User: How can an antibody grip a helical surface where small hydrophobic side chains lie among polar and charged ones? My target is Myb/SANT-like DNA-binding domain-containing protein 3, from Pleocyemata.

Target sequence: MAEYGEGAEGRRKWFIPYEKKVLTALIEQHKDVVECKKRDGASNREKEKVWEVIAAQFSAHPSTQARTSRELRRCWENMKARAKKALDR

Starting antibody Fv: VH: QVQLQESGPGLVKPSETLSLTCTVSGYSNIFLISWNWIRQPFGKGLEWMGYIDENGRTNFNPSLKNRVTISRDTSKNQFSLKLSSVTAADTAVYYCARSFLGLPFDYWGQGTTVTVSS VL: DIQMTQSPSSLSASVGDRVTITCRASQDIDKWLNWYQQKPGKAPKLLIYYASTLQSGVPSRFSGSGSGTDYTFTISSLQPEDIATYFCQQSYSLPVTFGGGTKLEIK

Backbone model:
């Protein structure tokens, strides 16, 4: 399916709520690796592979805009930071 | 863990309709999940039959020539297969399986053997 | 439909050997290729997805690689419990299709 975006130009800067829901579901599907606390080289390489899978799955979905693994990781970190602020209040 | 279990008659007469049910148990998020039927004739490879997704949308293998219907009952955590006009060629082990957003089949039922015979 | 040509159809190897199985797609499938192990009387078990990503709980002696049309599955050091039939499967486009399988035996 040819639903990948063409690049940075002409795509939305912000993730819409549905896209965050899709990303959250992808993180949950892969949580054993994504949330692994081991810091060795093998564990880091496995995390990188899984983020590439997440990016491929996210970008192939018909209702999402194509995003890189880096963009999705950044979005996830921002979502976690906002959730932490809500709990600390 | 998610668990899948097939059930249904093991013997079906030629020209009749094969009917199977897959019961899903354990904690399962249905968002972006598709529920699949896959069969394997004895000593042969695997053949994907079709799926039903979280929105009730279906897709079927064209090789089955519109003989396949897949439906679900969300209140019972079940989805079902009907294969019409069966012949001996439809004798196989039938599996139900889960996939998530284009990923492979990560959970499978144990399989149920269906024999088509007079 | 995308045809998946898997080779060899059968293979006999000794414990400790490196085992390699290949799978060729009839068109580019962009790493949407998965590997399964099936023991007699059992359902297939997912080992590797998206060409090279190991499923949780799968031993590290299993690996996969490839891109485009050509994909490879490797067992780095064969163990007795690895006796099984191995299948590749593409999830690039519908209908989903499987390779014909490779029956692996220990001699």

Model: It has to cover the nonpolar patches while leaving polar groups with water or a hydrogen-bond partner. The structures and binding effects here, however plausible, are computed rather than measured. Numbering is sequential along each chain; HC and LC mark the antibody's heavy and light chains, and unprefixed residues are the target's.

User: HC L32, in CDR-H1, rests against V22. Is HC L32I an upgrade?

Model: No, a large predicted downgrade, with no reliable bound pose. Isoleucine branches nearer the backbone, which may not suit this loop.

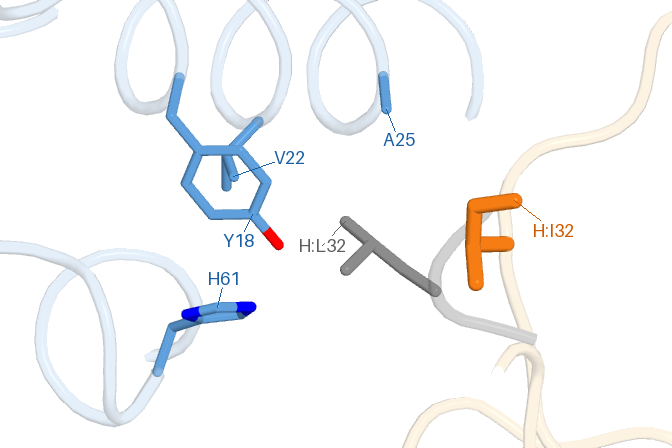
HC L32I near V22 and A25, with the old side chain gray, the new one orange and target residues blue. Dashes in these pictures mark polar contacts in a single prediction; the description keeps to bonds found in a majority of the models.

User: HC R98 hydrogen-bonds to Q29, framework residue LC Y49 bonds to H30 and covers V53, and LC T53 grazes E46, K49, V50 and V53. With HC R98N, LC Y49A and LC T53S, is binding tightened or loosened?

Model: Greatly loosened, by the look of the prediction. Shorter side chains could forfeit both hydrogen bonds.

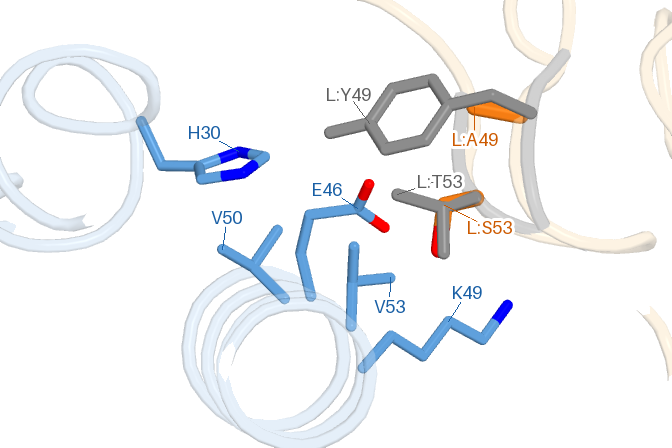
LC Y49A and LC T53S near H30, V50 and V53.

User: HC L101, in CDR-H3, contacts L26, Q57 and H61. Could HC L101G boost affinity?

Model: No, it sharply reduces predicted binding. Glycine probably leaves a gap where hydrophobic bulk is needed.

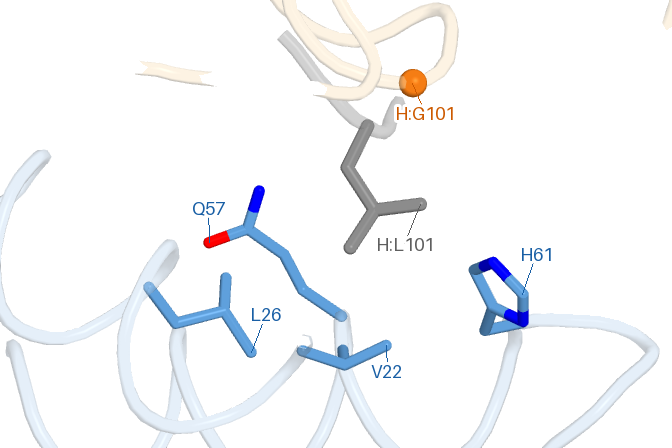
HC L101G near L26, Q57 and H61.

User: HC F100 lies against A25, L26 and Q29, and its backbone bonds to Q57. Is HC F100G worth synthesizing for tighter binding?

Model: No, it is expected to bind far worse. Losing the ring likely uncovers that patch and makes CDR-H3 floppier.

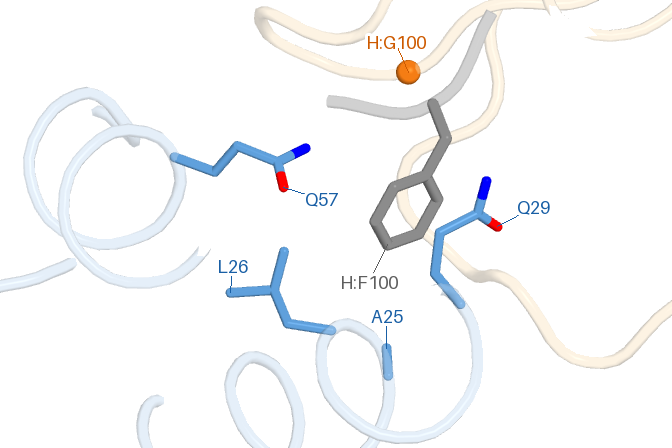
HC F100G near A25, L26, Q29 and Q57.

User: HC F31 covers Y18, K21, V22 and A25, HC L103 meets Q57, and LC Y49 bonds to H30. Should HC F31H, HC L103F and LC Y49R go into affinity maturation?

Model: No; they severely undermine modelled binding. Histidine and arginine may be too polar for these surfaces, though no substitution is isolated.

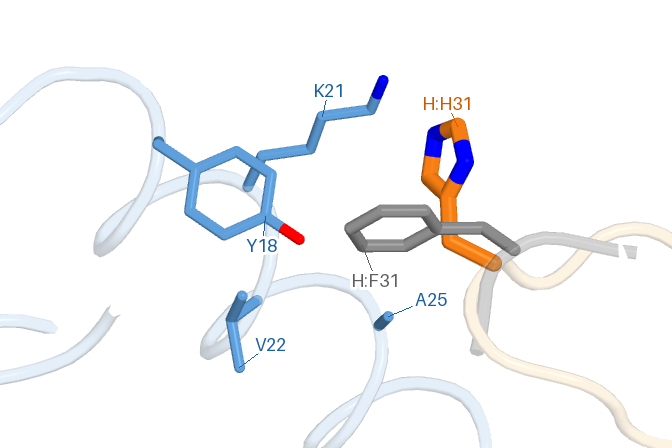
HC F31H near Y18, K21, V22 and A25.

User: HC F100 covers A25 and L26, LC W32 lies on A56 and Q57, and LC T53 skims V50. Are HC F100Y, LC W32V and LC T53F an upgrade?

Model: No, a steep predicted downgrade. Valine probably cannot replace tryptophan's broad face, and the other two may crowd their sites.

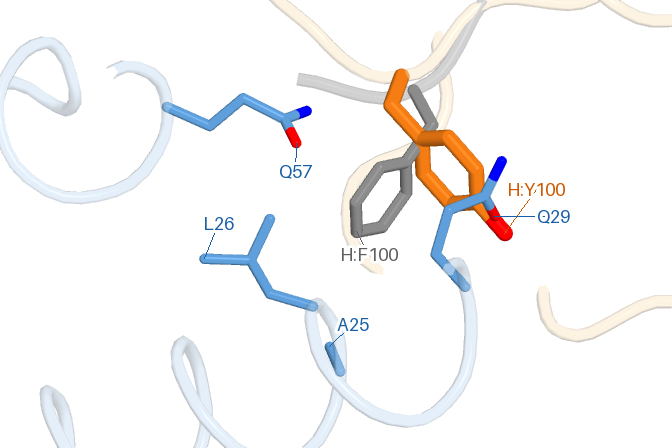
HC F100Y near A25, L26, Q29 and Q57.

User: LC T53, in CDR-L2, lightly touches E46, K49, V50 and V53. Does LC T53V alone tighten or loosen binding?

Model: It tightens predicted binding and enters the parent sequence. The valine grazes K49, V50 and V53, while HC L103 gains contact with Q29. Trading a hydroxyl for a methyl plausibly suits the two target valines without adding much bulk.

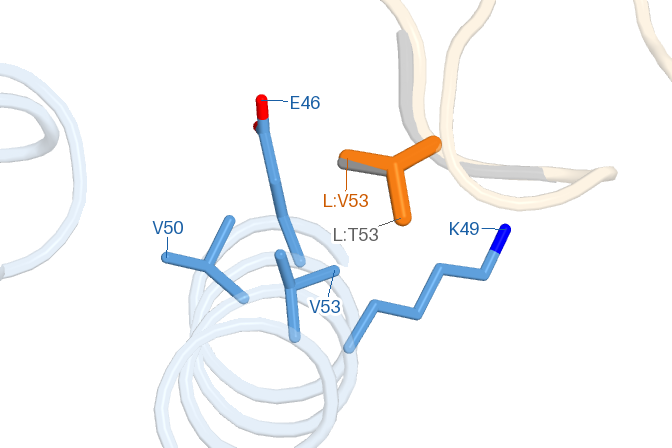
LC T53V near E46, K49, V50 and V53.

User: HC L32 meets V22, HC F100 covers A25 and L26, and HC L103 now contacts Q29, H30 and Q57. Could HC L32I, HC F100A and HC L103F boost affinity?

Model: No, computed binding falls far below that of the parent sequence. This fits the earlier trials, where HC L32I and removal of the HC F100 ring each hurt alone.

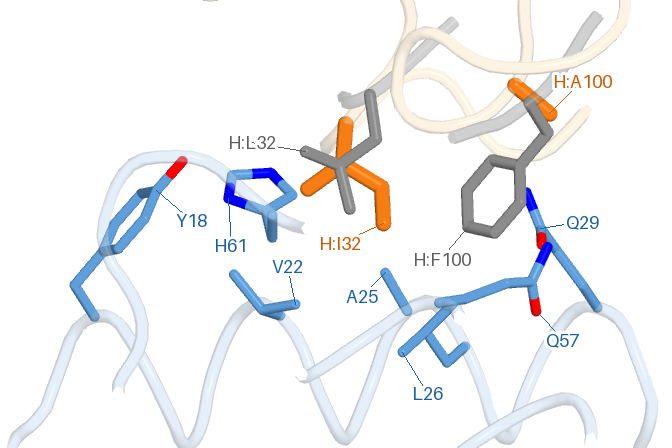
HC L32I and HC F100A near V22, A25, L26 and Q29.

User: HC I30 makes no lasting target contact. Is HC I30T worth synthesizing?

Model: Probably not; predicted binding looks unchanged, so the parent sequence stays. Threonine makes no stable contact either, which may explain the tolerance, although HC L103 loses its packing against Q29.

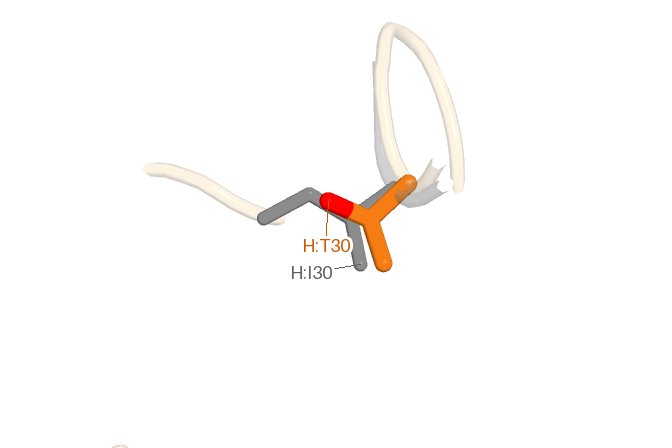
HC I30T, with no target residue close enough to draw.

User: HC F100 covers A25 and L26, LC W32 meets A56 and Q57, and LC Y50 rests on V53 and A56. Should HC F100L, LC W32Y and LC Y50G go into maturation?

Model: No; they are predicted to undermine binding badly. Shrinking or removing these aromatic side chains probably sacrifices too much packing.

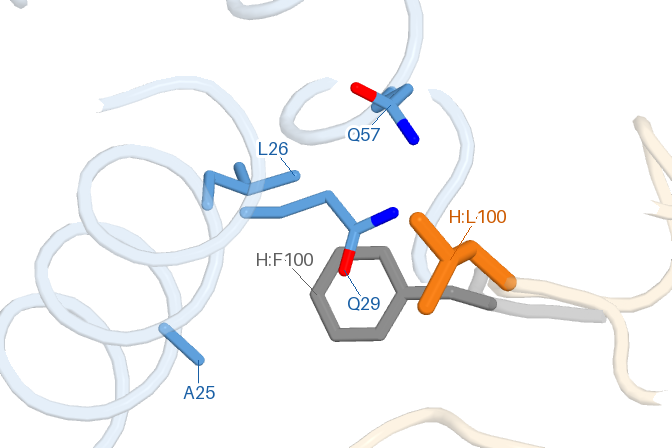
HC F100L near A25, L26, Q29 and Q57.

User: HC F31 lies over Y18 and V22, HC L103 over Q29 and Q57, and LC Y50 over V53 and A56. Are HC F31L, HC L103G and LC Y50I an upgrade?

Model: No, a major downgrade in the prediction. Branched side chains may fit less well than flat rings, or the glycine may leave a cavity.

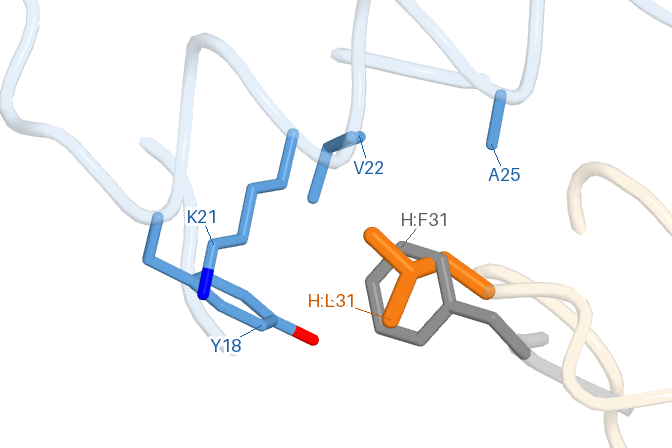
HC F31L near Y18, K21, V22 and A25.

User: HC L32 touches V22, LC Y50 covers V53 and A56, and LC L54 brushes E46. With HC L32H, LC Y50K and LC L54M, is binding tightened or loosened?

Model: Much loosened, as modelled. Histidine and lysine would bring polar groups against nonpolar patches, a likely cost.

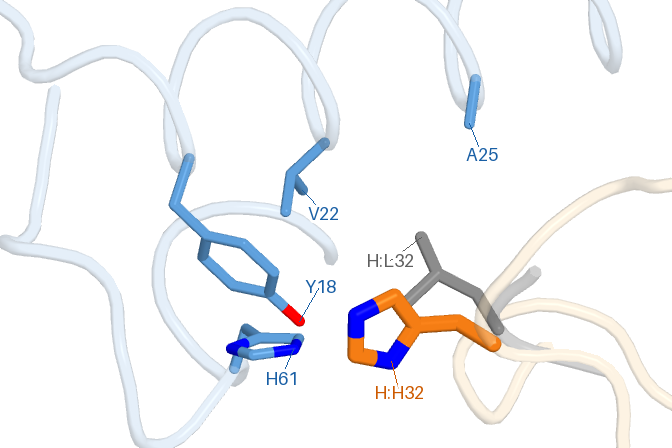
HC L32H near Y18, V22, A25 and H61.

User: HC F31 sits against Y18 and K21, HC R98 bonds to Q29, and LC Y49 to H30. Could HC F31R, HC R98P and LC Y49R boost affinity?

Model: No, expected binding drops steeply. Arginine near K21 may be repelled, while proline cannot donate the hydrogen bond and could distort CDR-H3.

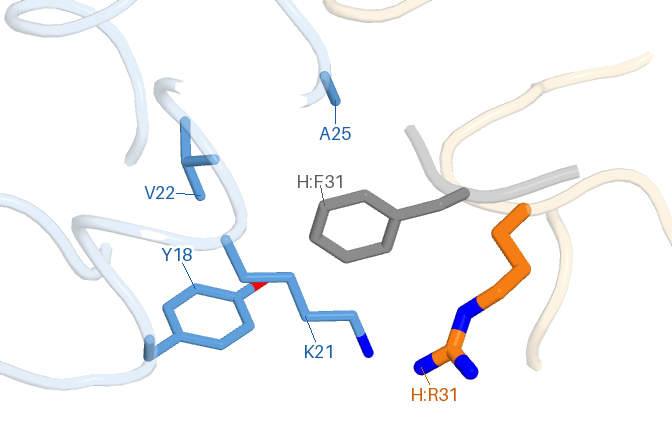
HC F31R near Y18, K21, V22 and A25.

User: HC L101 contacts L26, Q57 and H61, HC L103 meets Q29, H30 and Q57, and LC Y49 bonds to H30. Is a variant with HC L101F, HC L103E and LC Y49F worth synthesizing?

Model: No, it is predicted to bind much worse. Burying a charge or losing the tyrosine hydroxyl could be responsible, but the three effects cannot be separated.

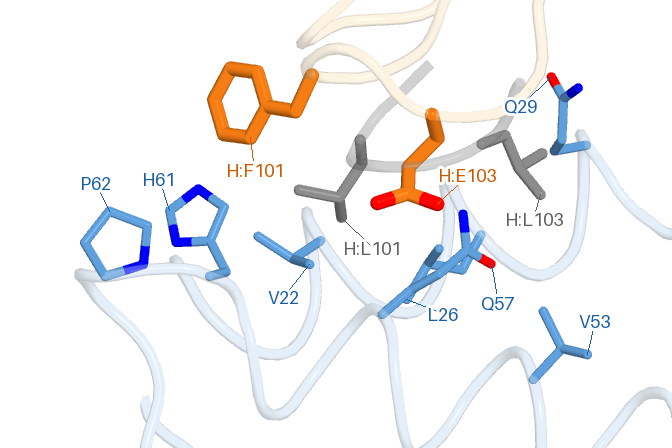
HC L101F and HC L103E near L26, Q29, Q57 and H61.

User: HC L32 meets V22, HC L103 lies against Q29 and Q57, and LC Y49 against H30 and V53. Should HC L32N, HC L103I and LC Y49T go into maturation?

Model: No; they greatly weaken computed binding. Asparagine likely matches V22 poorly, and threonine may be too short to reach H30.

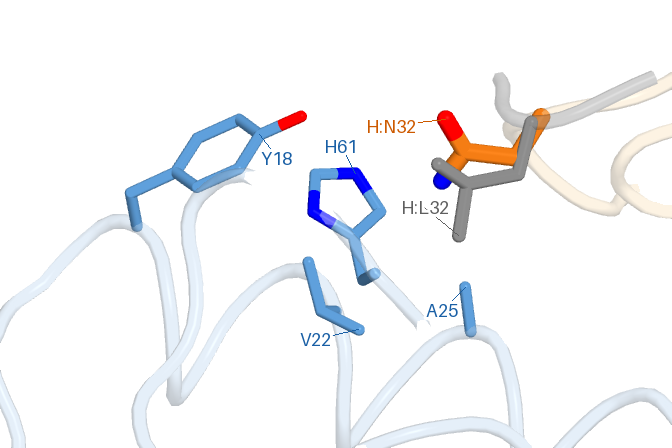
HC L32N near Y18, V22, A25 and H61.

User: HC L101 touches L26, Q57 and H61, with a backbone bond to Q57; HC G102 and HC P104 lack stable contacts. Are HC L101F, HC G102L and HC P104G an upgrade?

Model: Yes, a predicted upgrade, and all three join the parent sequence. HC F101 keeps the backbone bond and lies against Q57, A60 and H61, while HC L102 brushes Q57 and A60. The pose shifts, costing the packing of HC L32 on V22 and HC L103 on Q29, and the HC F100 bond to Q57. The reshaped loop may fit better around A60, but no single substitution earns the credit.

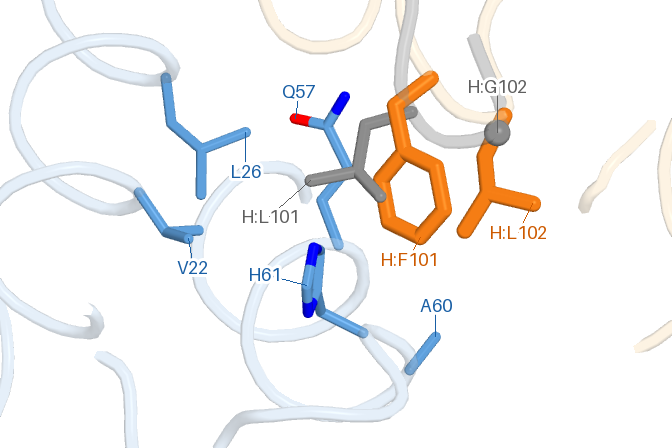
HC L101F and HC G102L near Q57, A60 and H61.

User: HC E54 in CDR-H2, LC D30 in CDR-L1 and LC L94 in CDR-L3 have no persistent target contacts. With HC E54D, LC D30K and LC L94N, is binding tightened or loosened?

Model: Tightened, according to the prediction, so all three carry forward. None gains a stable contact, but the pose moves again and HC L103 regains Q29. Direct contacts do not explain this improvement.

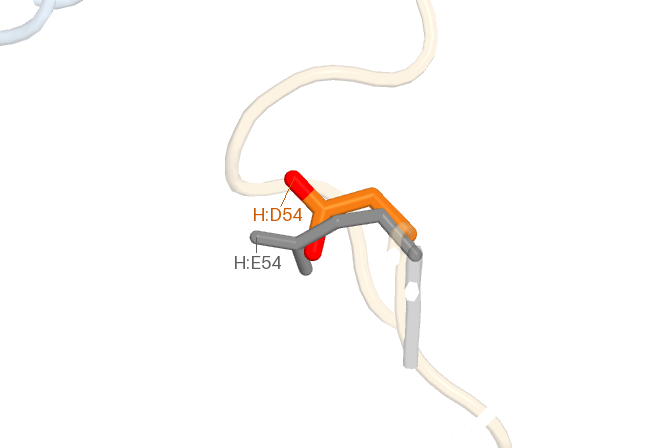
HC E54D, with no target residue close enough to draw.

User: HC L32 now only grazes V22, A25, L26 and H61, while LC W32 covers A56 and Q57, and LC Y50 covers V53 and A56. Could HC L32I, LC W32L and LC Y50K boost affinity?

Model: No, they strongly reduce predicted binding. Losing both rings around A56 is a plausible cause, though HC L32I may contribute.

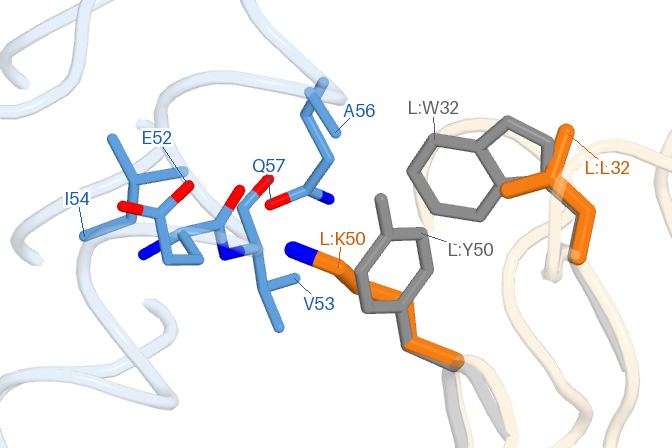
LC Y50K and LC W32L near V53, A56 and Q57.

User: Which design is best overall?

Model: The one with HC E54D, HC L101F, HC G102L, HC P104G, LC D30K, LC T53V and LC L94N. It has a confidently modelled interface and is predicted to bind far better than the start.

Its sequence: VH: QVQLQESGPGLVKPSETLSLTCTVSGYSNIFLISWNWIRQPFGKGLEWMGYIDDNGRTNFNPSLKNRVTISRDTSKNQFSLKLSSVTAADTAVYYCARSFFLLGFDYWGQGTTVTVSS VL: DIQMTQSPSSLSASVGDRVTITCRASQDIKKWLNWYQQKPGKAPKLLIYYASVLQSGVPSRFSGSGSGTDYTFTISSLQPEDIATYFCQQSYSNPVTFGGGTKLEIK

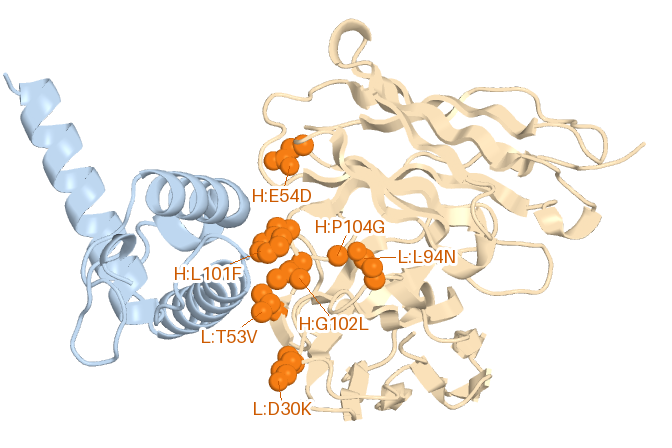
The final complex, with the target pale blue, the binder pale orange and side chains that differ from the start as orange spheres.

User: What does this target want from a binder?

Model: The predictions favor aromatic faces laid across its helices: HC F31 on Y18, K21, V22 and A25, HC F100 on A25, L26 and Q29, and LC W32 and LC Y50 around A56. They favor a large hydrophobic side chain at HC 101, facing Q57 and H61, leucine at HC 32 and HC 103, and valine at LC 53. Hydrogen bonds complete the fit, from HC D106 to Q29, LC Y49 to H30, and the HC F101 backbone to Q57.

They disfavor glycine at HC 100 or HC 101, isoleucine at HC 32, and combinations that shrink the aromatic contacts or put charge in their place. None of those variants yields a reliable pose, so the explanations remain inferences. The predicted gains come from keeping the hydrophobic contacts while adjusting the rim, the shape of CDR-H3 and loop positions outside the interface.